# Editing a nanobody against a Burkholderia O-acetyl transferase

The site on this O-antigen-related O-acetyl transferase from Burkholderia posed a mixed chemical problem. Formed mostly by loops, it combined nonpolar side chains with glycines and charged groups, so a binder had to cover greasy surface without leaving polar atoms buried and unpaired.

Target sequence: MLERLFFLFHRVGRVARARMWRIAGQPAFARRGRASKIFGWRAIRVGKRATIGDACWIQAVERYGGQSFRPSISIGDDVHLSDAVHISAVSSIEIGNGCLLGSRIYIGDHAHGDSADGAHRAMSPARRPLARVEPIRIGDDCWICDGAVILAGTRLAPGCIVAANAVVRLTADAACVIAGNPATIVKRL

Starting nanobody (VHH): QVQLQESGGGLVQPGGSLRLSCAASGFDDDFYMLSWVRQAPGEGREWVSSIIPFDGSIYYADSVKGRFTIARDNVKNTLYLLMDSLKSDDTAVYYCARMRGLSLRRASWGQGTQVTVSS

The structures and effects described here were predicted by a model, and none was checked by experiment. Residues are numbered sequentially along each chain, not by an antibody scheme.

## G101K

Gly101, in the binder's CDR3, only grazed target Gly98 and Asp141. With lysine there, the variant ranked worse than the starting design, which remained the running best. No reliable pose emerged, but a long side chain may have lacked room, despite the acid nearby.

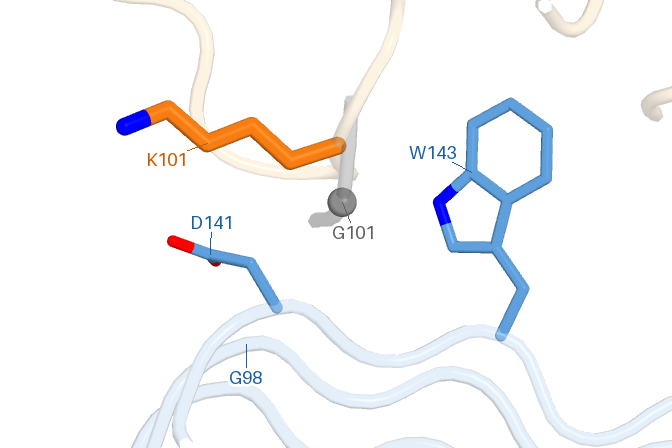
G101K is shown with target Gly98, Asp141 and Trp143, with the old side chain in gray, the new one in orange and target residues in blue. The close-ups each come from a single predicted structure, whose polar contacts are dashed; the description keeps to bonds found in a majority of the models.

## L102W

The next CDR3 residue, Leu102, lay against target Gly98 and Leu100 and shared a backbone-to-backbone hydrogen bond with Gly98. Tryptophan reduced predicted binding and was dropped. The model could not place this variant with confidence; the rigid indole was possibly too bulky where the two backbones met.

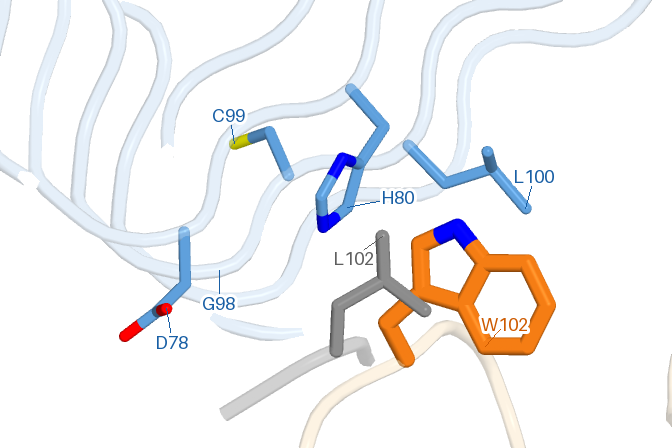
L102W is shown with target His80, Gly98 and Leu100.

## F31Y

Phe31 in CDR1 rested on target Ile161, Val177, Lys187 and Leu189. The tyrosine variant ranked better and became the running best. Tyr31 kept the same partners. Elsewhere, binder Met33 reached target Trp143, and the backbones of binder Arg100 and Leu102 gained hydrogen bonds to target Trp143 and Asp141, respectively. The added hydroxyl may have shifted how the binder sat while the ring preserved the packing.

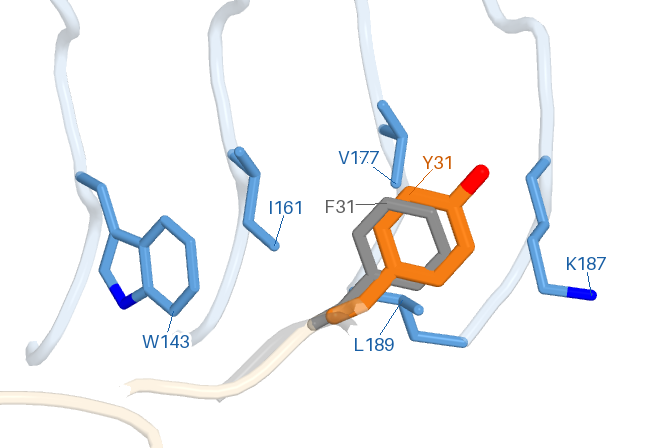
F31Y is shown with target Ile161, Val177, Lys187 and Leu189.

## S103Y

Ser103 in CDR3 hydrogen-bonded to target Asp141 through both backbone and side chain. Tyrosine was computed to be strongly unfavorable, and serine stayed. The pose was uncertain, but a hydroxyl at the end of a large ring probably could not reproduce serine's short reach.

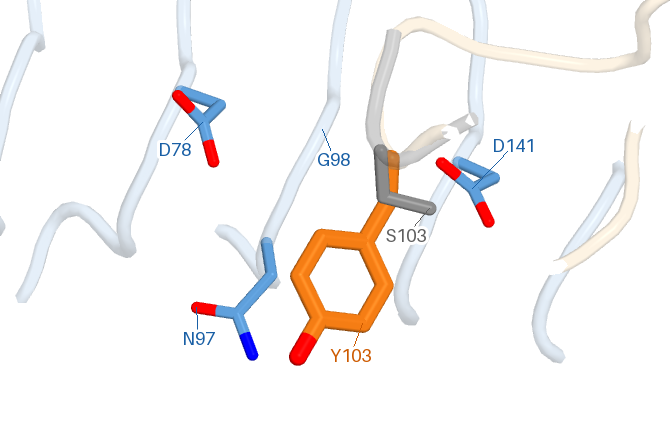
S103Y is shown with target Asp78, Asn97, Gly98 and Asp141.

## L102K

Binder Leu102 now had a backbone bond to target Asp141 alongside its contacts with Gly98 and Leu100. By the model, the lysine variant was far less likely to bind, and it was discarded. It gave no dependable pose. Burying a charge against target Leu100 would plausibly be costly.

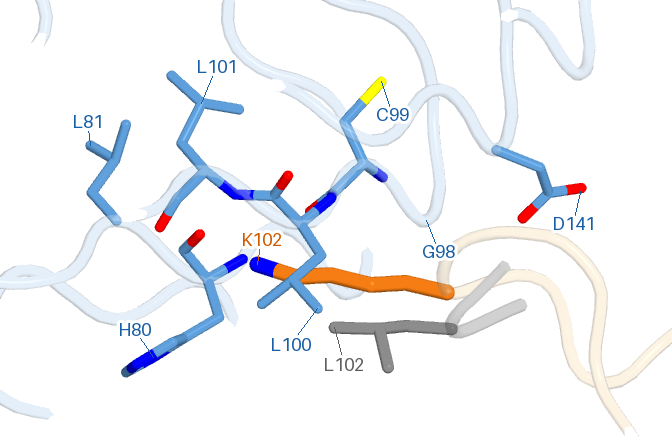
L102K is laid onto the earlier design's pose, with target His80, Gly98, Leu100 and Asp141.

## I52L

Ile52 in CDR2 touched target Trp143. Its isomer leucine improved predicted binding and was carried forward. Leu52 still met Trp143, and binder Phe54 gained contact with target Val177. Moving the branch point away from the backbone may have let CDR2 settle more closely on the nonpolar surface.

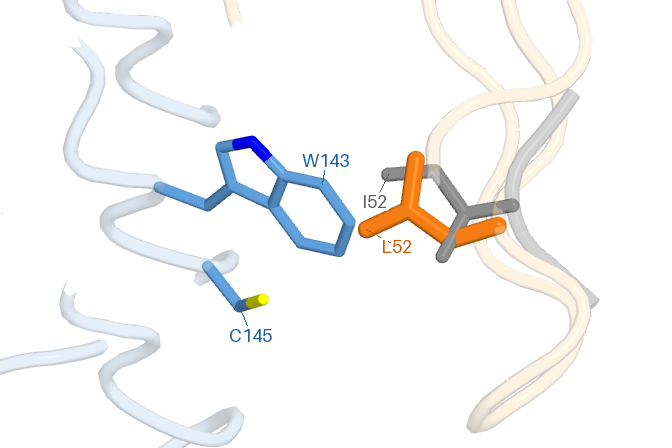
I52L is shown with target Trp143 and Cys145.

## M33F

Met33 in CDR1 contacted target Leu100 and Trp143. The phenylalanine variant ranked worse, so methionine was retained. Phe33 had the same partners, leaving the loss unexplained by contacts, although a flexible chain may have fitted them better than a flat ring.

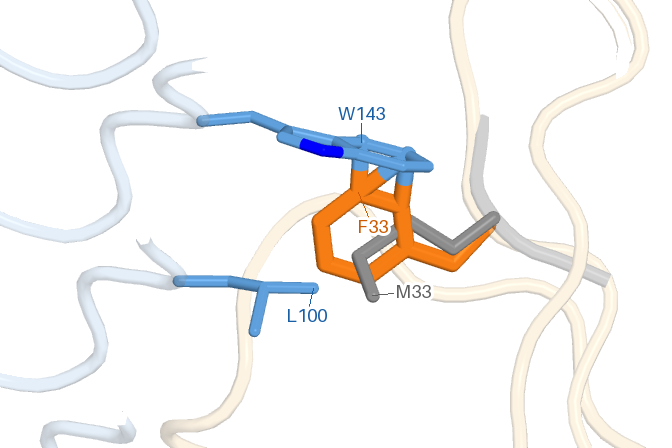
M33F is shown with target Leu100 and Trp143.

## S103T and L104F

In CDR3, Ser103 was hydrogen-bonded to target Asp141, whereas Leu104 had no lasting target contact. Replacing them with threonine and phenylalanine was computed to be favorable, and both edits entered the running best. Thr103 preserved the hydrogen bonds and added packing against target Asn97 and Asp141, while Phe104 found no steady partner. Threonine's extra methyl group offered a plausible explanation, but neither edit was tested alone.

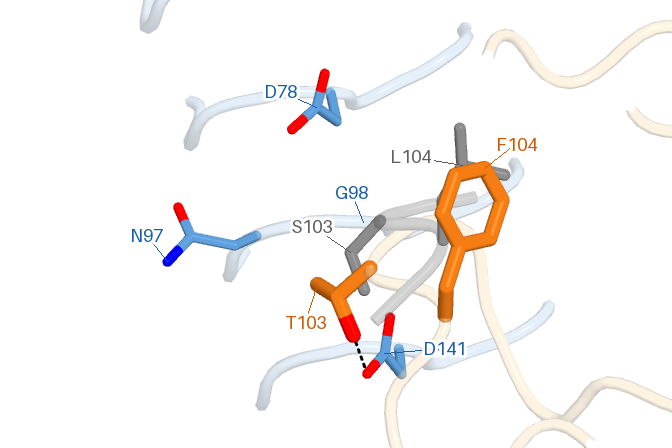
S103T and L104F are shown with target Asp78, Asn97, Gly98 and Asp141.

## Y59H

Tyr59 in CDR2 lay on target Leu100 and Gly102 and hydrogen-bonded to Asp146. Predicted binding improved with histidine, which was kept. Of those partners, His59 retained only Leu100. Binder Leu52 gained contact with that leucine as framework Trp47 lost it, and binder Lys65 lost a salt bridge to target Asp83. These changes did not readily explain the gain, though the smaller ring may have allowed better packing around Leu100.

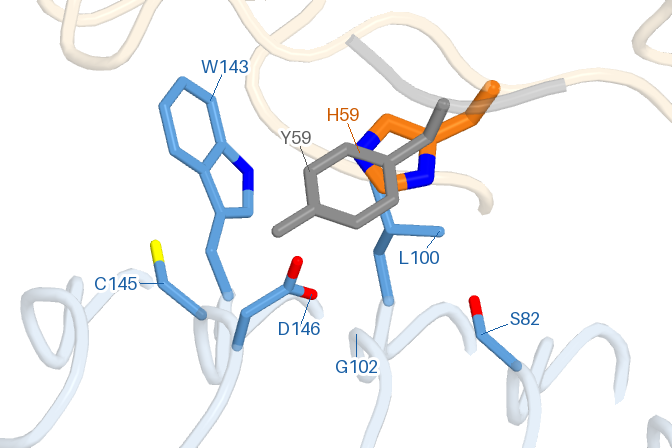
Y59H is shown with target Ser82, Leu100, Gly102 and Asp146.

## Y32H and D55E

Tyr32 in CDR1 only brushed target Trp143, as Asp55 in CDR2 did target Cys145. With histidine and glutamate in their places, the variant ranked worse and was set aside. His32 remained marginal and Glu55 pressed against Cys145, but binder Leu52 lost target Leu100, and binder Phe54 lost target Ile161 and Ala163. Poorer nonpolar packing by CDR2 was a likely cause, not attributable to either edit alone.

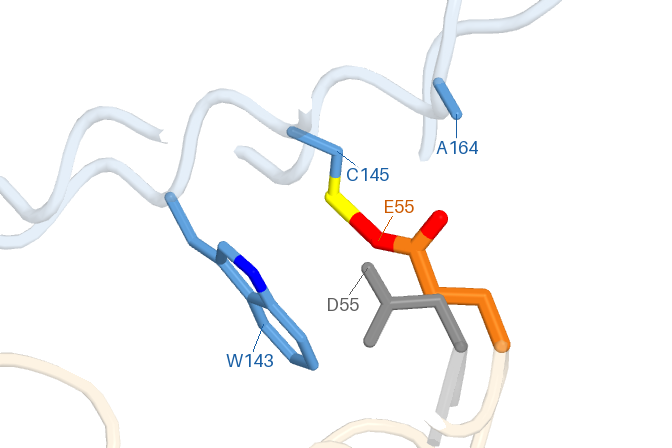
D55E is shown with target Trp143, Cys145 and Ala164.

## G101A

Binder Gly101 made only glancing contact with target Gly98, Asp141 and Trp143. Alanine sharply reduced predicted binding, so glycine remained. Ala101 met Asp141, but the backbones of binder Leu102 and Thr103 lost their hydrogen bonds to it. Gains elsewhere, including the restored salt bridge from binder Lys65 to target Asp83, did not compensate. Together with G101K, this suggested that the loop needed glycine's small size or backbone freedom.

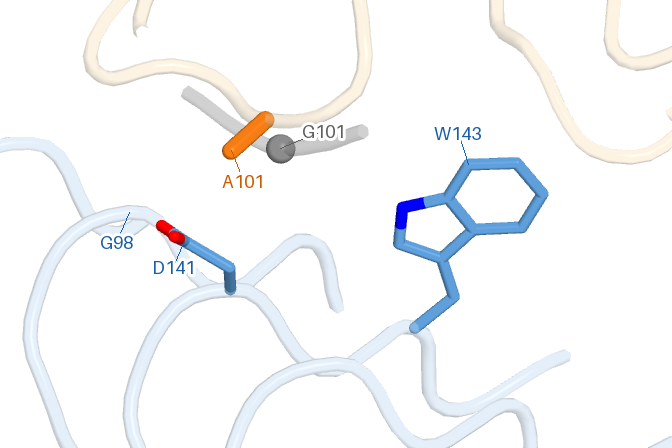
G101A is shown with target Gly98, Asp141 and Trp143.

## T103N

Binder Thr103 sat against target Asn97 and Asp141, bonding to the latter through backbone and hydroxyl. The asparagine variant ranked far worse and was not kept. Asn103 still touched and hydrogen-bonded to Asp141, but lost the backbone bond and the Asn97 contact. Among more distant shifts, binder Tyr31 and Phe54 left target Ile161. The longer amide may have reached the acid only by displacing the binder.

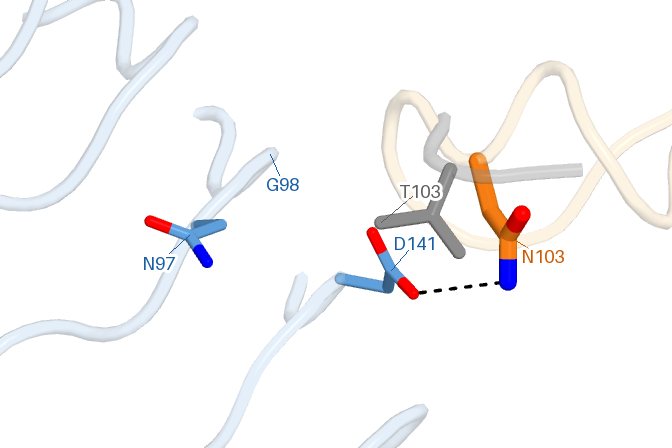
T103N is shown with target Asn97, Gly98 and Asp141.

## Y32H and M99G

Tyr32 in CDR1 and Met99 in CDR3 each skimmed target Trp143. With histidine and glycine, the design was more likely to bind, by the model, and became the running best. Neither new residue held a target contact. However, binder His59 gained a hydrogen bond to target Ser82 and binder Arg100 reached target Leu189, while binder Met33 lost target Leu100. The benefit therefore seemed indirect, perhaps through loop shape, and could not be assigned to one edit.

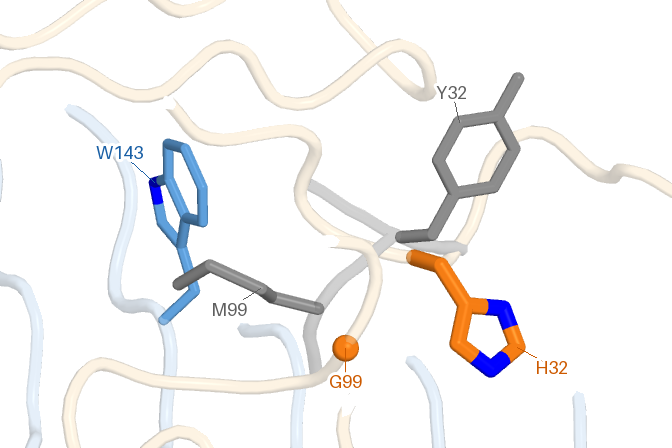
Y32H and M99G are shown with target Trp143.

## D55E and R105K

Binder Asp55 lightly touched target Cys145, and Arg105 in CDR3 formed a salt bridge with target Asp140. Glutamate and lysine left predicted binding essentially unchanged, and the running best stood. Glu55 met target Ala163 and Ala164 and bonded to the Ala164 backbone. Lys105 scarcely reached Asp140, and binder Phe54 lost Ala163. Gains and losses may have cancelled.

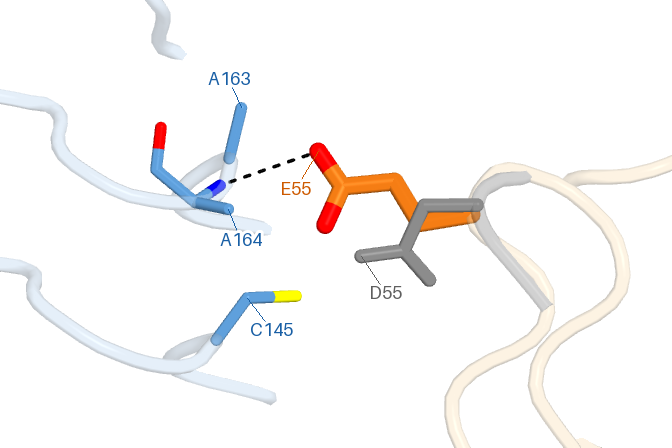
D55E is shown with target Cys145, Ala163 and Ala164.

## T103K

Binder Thr103 still contacted target Asn97 and hydrogen-bonded to Asp141. Lysine was computed to be highly unfavorable and was rejected. Lys103 kept the backbone bond, packed more widely and formed a salt bridge with target Asp78, but it lacked the hydroxyl bond and lay near the like charge of target Arg49. Repulsion may have contributed, though the tyrosine and asparagine results pointed to a broader need for a small hydroxyl-bearing residue.

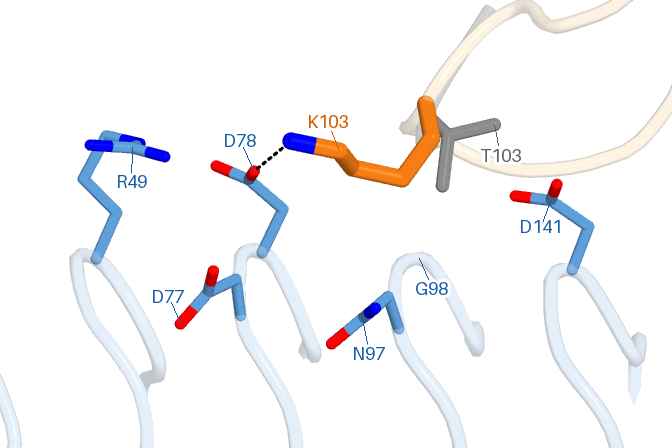
T103K is shown with target Arg49, Asp78, Asn97 and Asp141.

## The combined edits

The best design overall carried F31Y, Y32H, I52L, Y59H, M99G, S103T and L104F. It ranked far better than the start, and its interface was predicted with confidence.

Final sequence: QVQLQESGGGLVQPGGSLRLSCAASGFDDDYHMLSWVRQAPGEGREWVSSILPFDGSIHYADSVKGRFTIARDNVKNTLYLLMDSLKSDDTAVYYCARGRGLTFRRASWGQGTQVTVSS

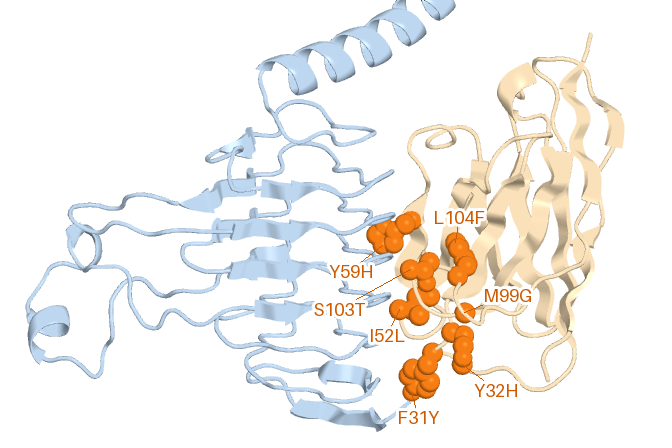
The final complex is shown with the target in pale blue, the binder in pale orange and side chains that differ from the start as orange spheres.

The predictions favored a binder that covered the target's nonpolar surface with closely fitted side chains. Tyrosine at binder position 31 suited target Ile161, Val177, Lys187 and Leu189, with binder Phe54 sharing that patch. Methionine at 33, leucine at 52 and histidine at 59 suited the region around target Trp143 and Leu100.

In CDR3, the model favored glycine at 101, leucine at 102 and a small hydroxyl-bearing residue at 103, an arrangement that supported hydrogen bonds to target Gly98 and Asp141, while binder Arg105 paired with target Asp140. The changes to avoid, by these predictions, were a side chain at 101, bulk or charge at 102, residues larger than threonine at 103 and phenylalanine at 33. Lysine was disfavored at each position from 101 to 103, despite the target's nearby acids.